The target was a RelE/StbE replicon stabilization toxin from Methanosarcinales: MFEILFEKAALKFLSKLDTRNKQRILEAIEKLSEDPIPHDAKKIYGTREKLFRIRIGDFRVLYRIEYEEIIIIIVNIDSRKRVYREI

The starting design was a minibinder of 64 residues: SREERERAFLRRFAATVREQNKRPGVRSIATPLSPKQSPSFKAQIVDTAIALVEQHEAEEAAAQ

Backbone model:
């Protein structure tokens, strides 16, 4: 099973969510530990890092896999809807 | 009891996060999620990490 690490940006996004959405996203992220590239994952091209994306409702989770260390790093989480600029 | 084990887990996890926050260049927090944990406990683990990251950032800002 892969260990899950969150980058601080992903943690900060989670802090803004209501409990229901947070739990829903965490359940889906945990499943990556057993299946790191699920059937609905998309590989992101054109970046230096080998990134993958999964969708959970209106949210997108960006992550990478470090196979030698057997870890998954959750790089960012965002919403498909832009609500407003963060100012 | 389960509550006692969960509280002990959160205390140990919090200590780990505090130690990781002290190391320069740390961008990611190891978050031990397991299918044995309830959804609410998984959220508690993540909330603990969030609180400690935010506390550490506030402490760094105050020290500048």
């Amino acid at each position: 099973m892969f260990e899950i690490l969150f980058e601080k940006a992903a943690l900060k996004f989670l802090s803004k969510l209501d409990t229901r959405n947070k739990q829903r996203i965490l359940e889906a992220i945990e499943k990556l530990s057993e299946d790191p590239i699920p059937h609905d994952a998309k590989k992101i091209y054109g970046t230096r890092e080998k990134l993958f994306r999964i969708r959970i409702g209106d949210f997108r989770v960006l992550y990478r896999i470090e196979y030698e260390e057997i870890i998954i790093i959750i790089v960012n989480i965002d919403s498909r809807k832009r609500v407003y600029r963060e100012i | 009891s389960r509550e006692e084990r969960e509280r002990a887990f959160l205390r140990r996890f919090a200590a780990t996060v505090r130690e990781q926050n002290k190391r320069p260049g740390v961008r990611s927090i190891a978050t031990p999620l397991s299918p044995k944990q309830s959804p609410s406990f998984k959220a508690q683990i993540v909330d603990t990490a969030i609180a400690l990251v935010e506390q550490h950032e506030a402490e760094e800002a105050a020290a500048q």

The site joined a target strand, Ile4 to Glu7, to a helical surface running from Lys8 to Glu30. Binder residues 27 to 31 lay along the strand and made backbone hydrogen bonds there. The binder's second helix covered the target's Leu11, Leu14 and Leu26, with salt bridges to Lys12, Lys22 and Glu30. All structures and effects described here were computed, and none was measured.

The first candidate, T31P, produced much weaker predicted binding than the starting design. The binder's Thr31 had shared a backbone hydrogen bond with the target's Ile4 and rested against Phe6. With proline, no reliable bound arrangement emerged. Proline lacks an amide hydrogen and restricts the backbone, so it probably disrupted the strand pairing.

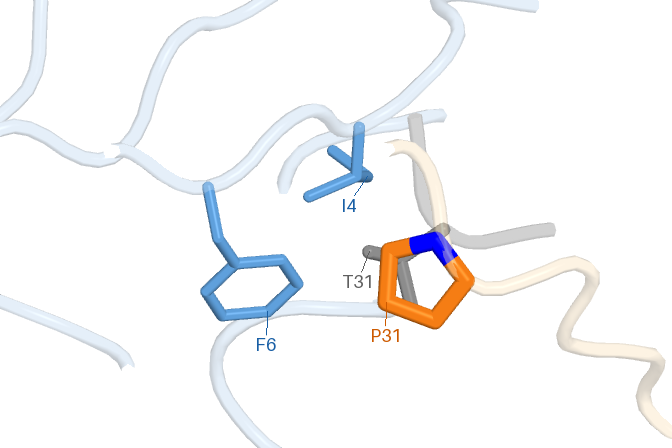
T31P is shown with the old side chain in gray, the new one in orange, and the target's Ile4 and Phe6 in blue. In every panel, a dashed line is a polar contact in that particular model; the discussion ignores those that don't recur across predictions.

The A49S candidate was predicted to bind far more loosely than the current lead, still the starting design. Ala49, in the binder's second helix, had only grazed the target's Leu11, whereas serine pressed against it. The closer contact may have placed a hydroxyl beside a hydrocarbon that could offer no hydrogen bond.

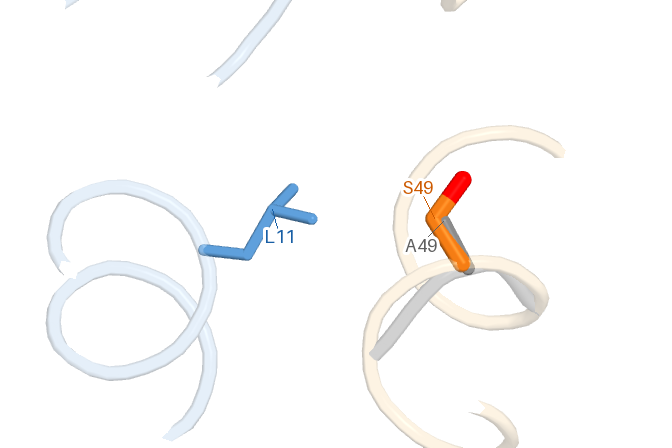
A49S is shown beside the target's Leu11.

As far as predicted binding went, N21E was neutral, and it was not retained. Asparagine and glutamate at this position in the binder's first helix both scarcely reached the target's Lys8, so the new charge formed no salt bridge. Elsewhere, binder Thr31 gained a hydrogen bond to the target's Ile4 backbone and binder Lys42 met the target's Glu27, without evident benefit.

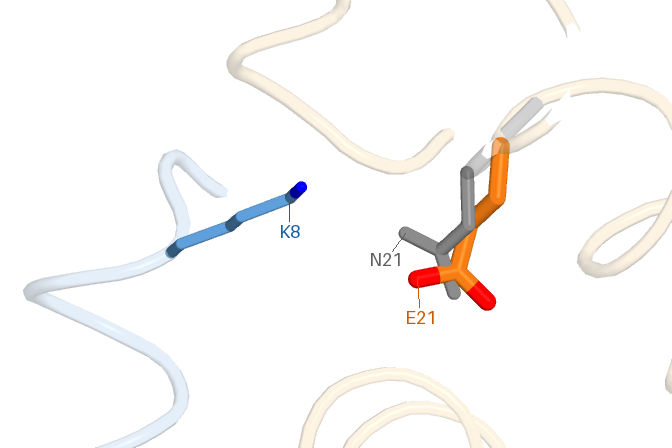
N21E is shown near the target's Lys8.

The replacement P35A brought a large improvement in predicted binding, and this candidate became the current lead. Pro35, in a binder loop, had leaned on the target's Glu30; alanine made a backbone hydrogen bond to it. Restoring the amide hydrogen was a plausible source of the gain. Meanwhile, binder Lys42 exchanged its salt bridge with Glu30 for packing against the target's Leu26 and Glu27.

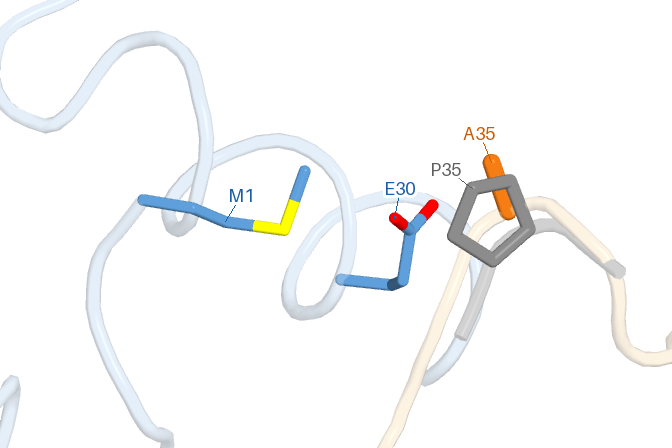
P35A is shown with the target's Met1 and Glu30.

Binding after D47N was predicted to be greatly reduced. Asp47, in the binder's second helix, had formed a salt bridge with the target's Lys22, and asparagine kept only a hydrogen bond. Since the two side chains are nearly the same size, the loss pointed to the negative charge.

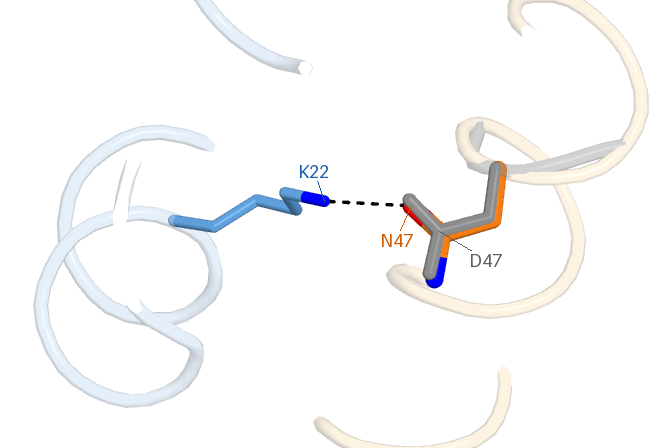
D47N is shown opposite the target's Lys22.

For the A30G candidate, modelled binding was much weaker than that of the current lead. The methyl group of Ala30, in the binder's strand, had sat against the target's Leu5. Glycine merely brushed Glu3, Ile4 and Leu5, and binder Lys42 lost its contact with the target's Leu26. Reduced packing and a more flexible strand probably both contributed.

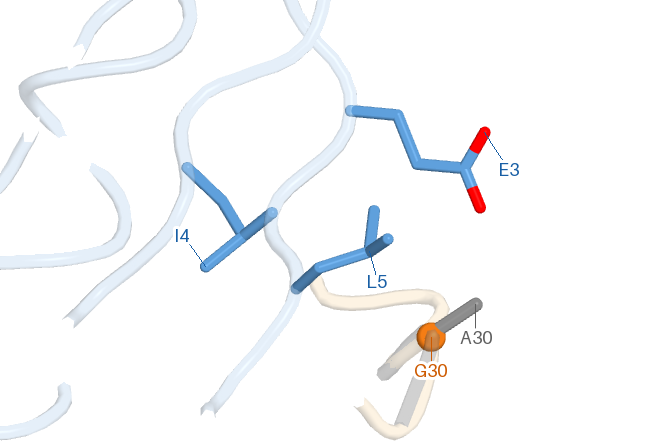
A30G is shown alongside the target's Glu3, Ile4 and Leu5.

What I29V produced was a steep fall in predicted affinity. Like isoleucine, valine in the binder's strand paired with the backbone of the target's Phe6 and touched Leu11, so the contacts did not explain the result. The shorter side chain may have filled the space less completely.

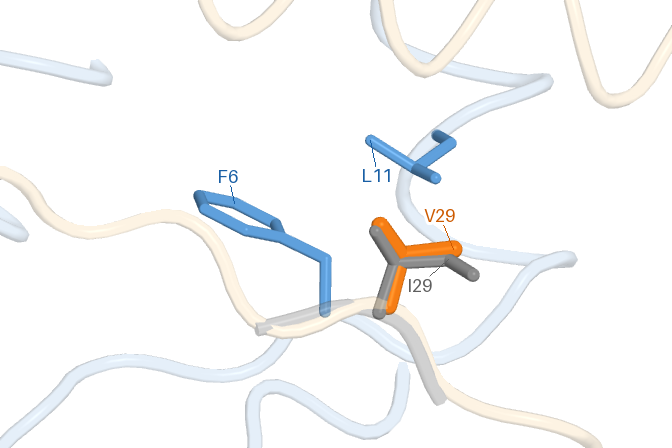
I29V is shown with the target's Phe6 and Leu11.

The A43V candidate was predicted to bind more tightly than the current lead and took its place, carrying P35A forward. Ala43, in the binder's second helix, had hardly reached the target's Lys22, Gln23 and Leu26. Valine settled against Lys22 and Gln23, suggesting that its extra methyl groups filled a small gap beside the aliphatic parts of these polar residues.

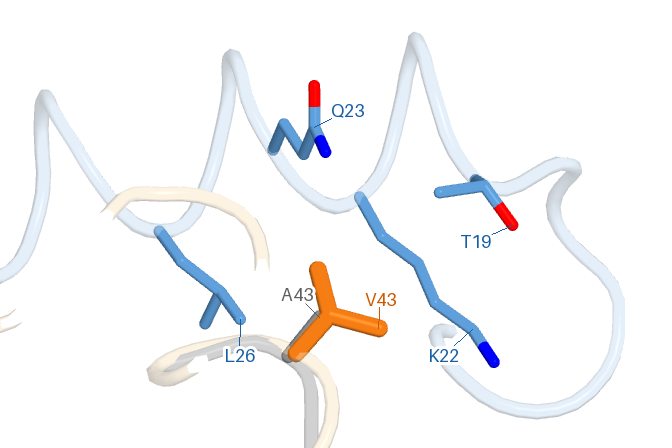
A43V is shown among the target's Thr19, Lys22, Gln23 and Leu26.

In terms of expected binding, V46S was severely detrimental. Val46, in the binder's second helix, had lain against the target's Leu26, and the serine candidate could not be placed on the target with confidence. A small polar group presumably could not sustain this hydrophobic contact.

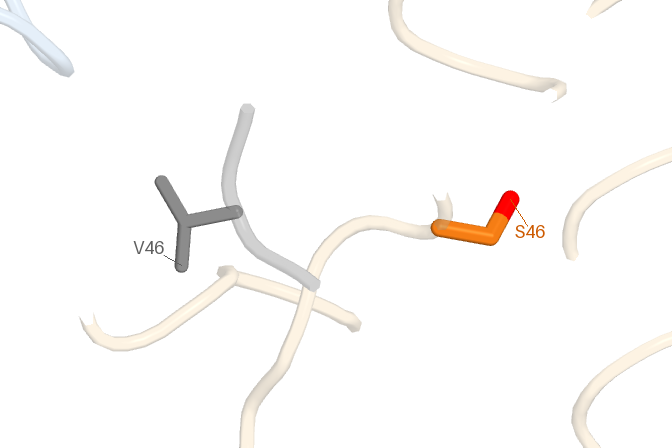
V46S is shown with the old binder laid onto the new pose and no target residue close enough to be drawn.

The binder then received D47Q, and the outcome was a large decline in predicted binding. Where aspartate had formed a salt bridge with the target's Lys22, glutamine made only glancing contact. Both neutral amides had now fared poorly, which strengthened the case for a charge pair.

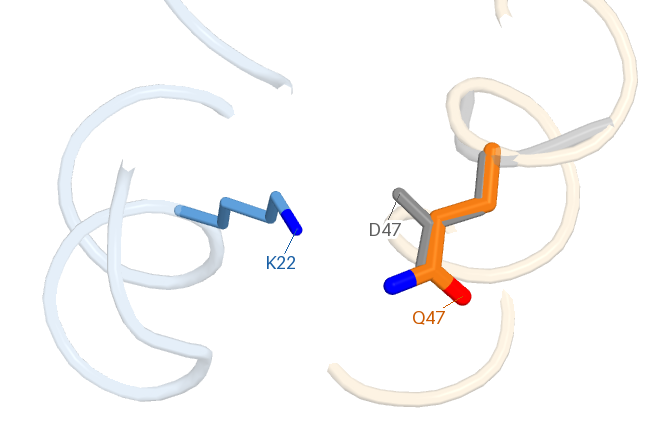
D47Q is shown near the target's Lys22.

After V46E, computed binding was sharply reduced. The packing of binder Val46 against the target's Leu26 gave way to a complex of uncertain geometry. Burying a carboxylate is costly, and together with the serine result this suggested a need for a nonpolar side chain.

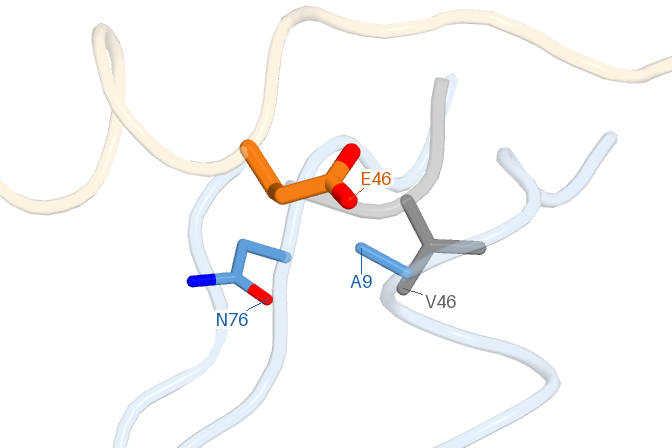
V46E is shown with the old binder laid onto the new pose, beside the target's Ala9 and Asn76.

In the case of V43W, predicted binding was far weaker than that of the current lead. Valine had touched the target's Lys22 and Gln23; tryptophan touched Gln23 and Leu26. Binder Pro39 lost its packing against the target's Gln23 and Glu27, as did binder Leu33 against Glu30. New polar links from the binder's Asn21, Lys42 and Glu54 to the target's Lys8, Glu30 and Ser15, respectively, did not compensate. The bulky indole seemed to displace its neighbours from a space that suited valine.

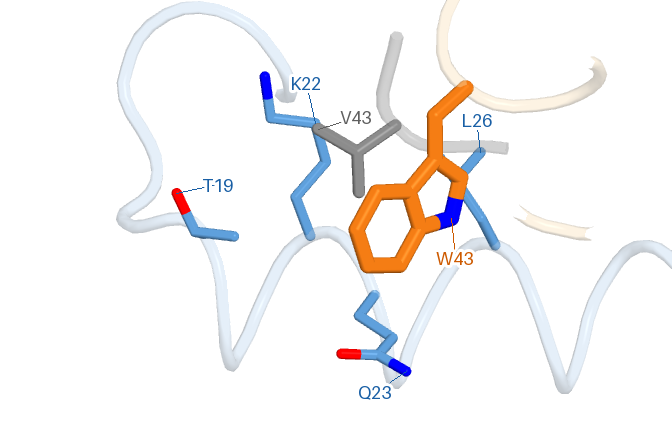
V43W is shown among the target's Thr19, Lys22, Gln23 and Leu26.

R27Y produced much weaker modelled binding. Arg27, in the loop before the binder's strand, had made a salt bridge with the target's Glu7 and a backbone hydrogen bond with Lys8, although it lay near the like charge of the target's Arg64. Tyrosine yielded no dependable placement of the binder. Losing the salt bridge probably outweighed any relief from repulsion.

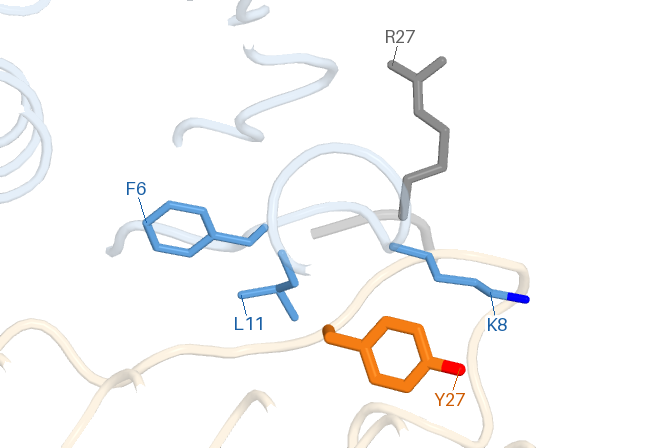
R27Y is shown with the old binder laid onto the new pose, beside the target's Phe6, Lys8 and Leu11.

The N21L candidate was expected to bind more tightly and became the current lead, retaining P35A and A43V. Leucine, like asparagine, only skimmed the target's Lys8, so direct contacts gave no explanation. Leucine favors helices and may have steadied the binder's first helix through nonpolar packing that glutamate had not supplied.

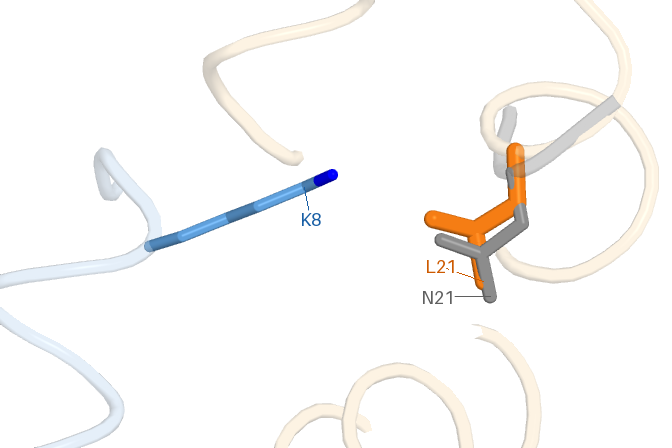
N21L is shown near the target's Lys8.

For predicted binding, K42M was neutral, and the current lead stood. Lys42, in the binder's second helix, had lain across the target's Leu26, Glu27 and Glu30 and formed a salt bridge with Glu27. Methionine kept the contacts with Leu26 and Glu30, implying that a long nonpolar chain could serve here without a charge.

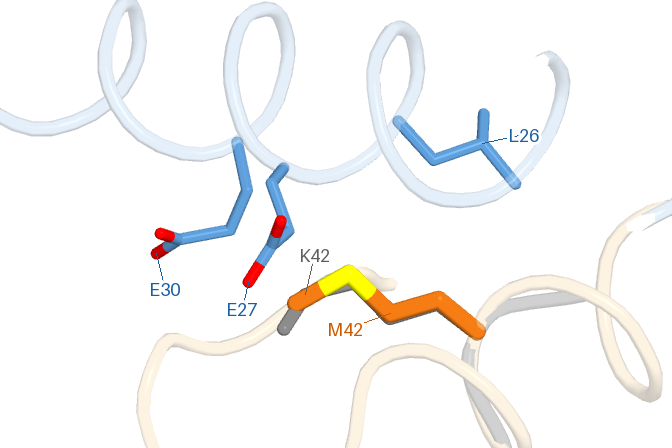
K42M is shown with the target's Leu26, Glu27 and Glu30.

The replacement E54K brought no appreciable change in predicted binding and was not kept. Both glutamate and lysine, in the binder's second helix, made only marginal contact with the target's Ser15. Tolerance of a charge reversal was consistent with a position at the rim of the interface.

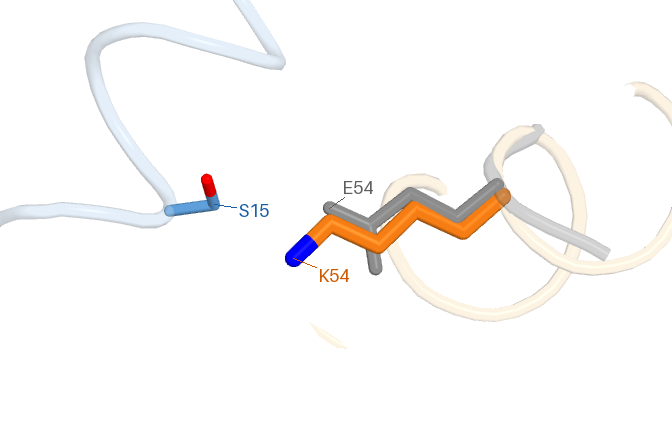
E54K is shown near the target's Ser15.

The best design overall combined N21L, P35A and A43V, and was predicted to bind far better than the start: SREERERAFLRRFAATVREQLKRPGVRSIATPLSAKQSPSFKVQIVDTAIALVEQHEAEEAAAQ

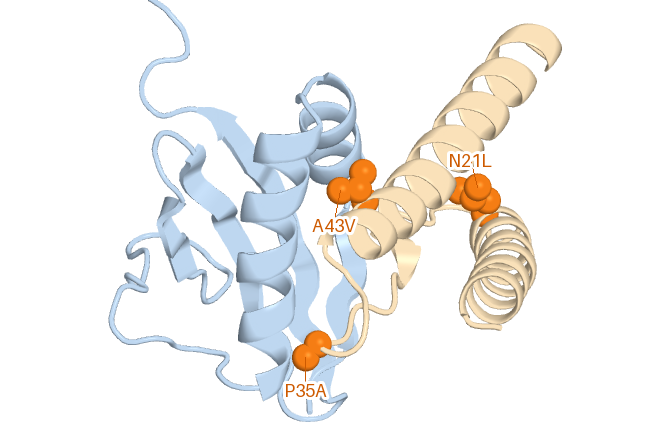
The whole final complex is shown with the target in pale blue, the binder in pale orange, and the side chains that differ from the start as orange spheres.

Along the target's strand, the predictions favored a binder with intact backbone pairing and well-fitted side chains: Arg27 opposite the target's Glu7, Ile29 against Leu11, Ala30 against Leu5 and Thr31 against Phe6. On the helical surface they favored a nonpolar Val46 against the target's Leu26, a negatively charged Asp47 opposite Lys22, and a medium-sized valine at position 43 against Lys22 and Gln23. They also preferred alanine at binder position 35, whose backbone could bond to the target's Glu30, and, for less clear reasons, leucine at position 21. Charge mattered little at binder positions 42 and 54.

The predictions weighed against proline at binder position 31, glycine at 30, a shorter side chain at 29 and tyrosine at 27. In the binder's second helix, they disfavored polar groups at 46 and 49, neutral amides at 47 and the bulk of tryptophan at 43.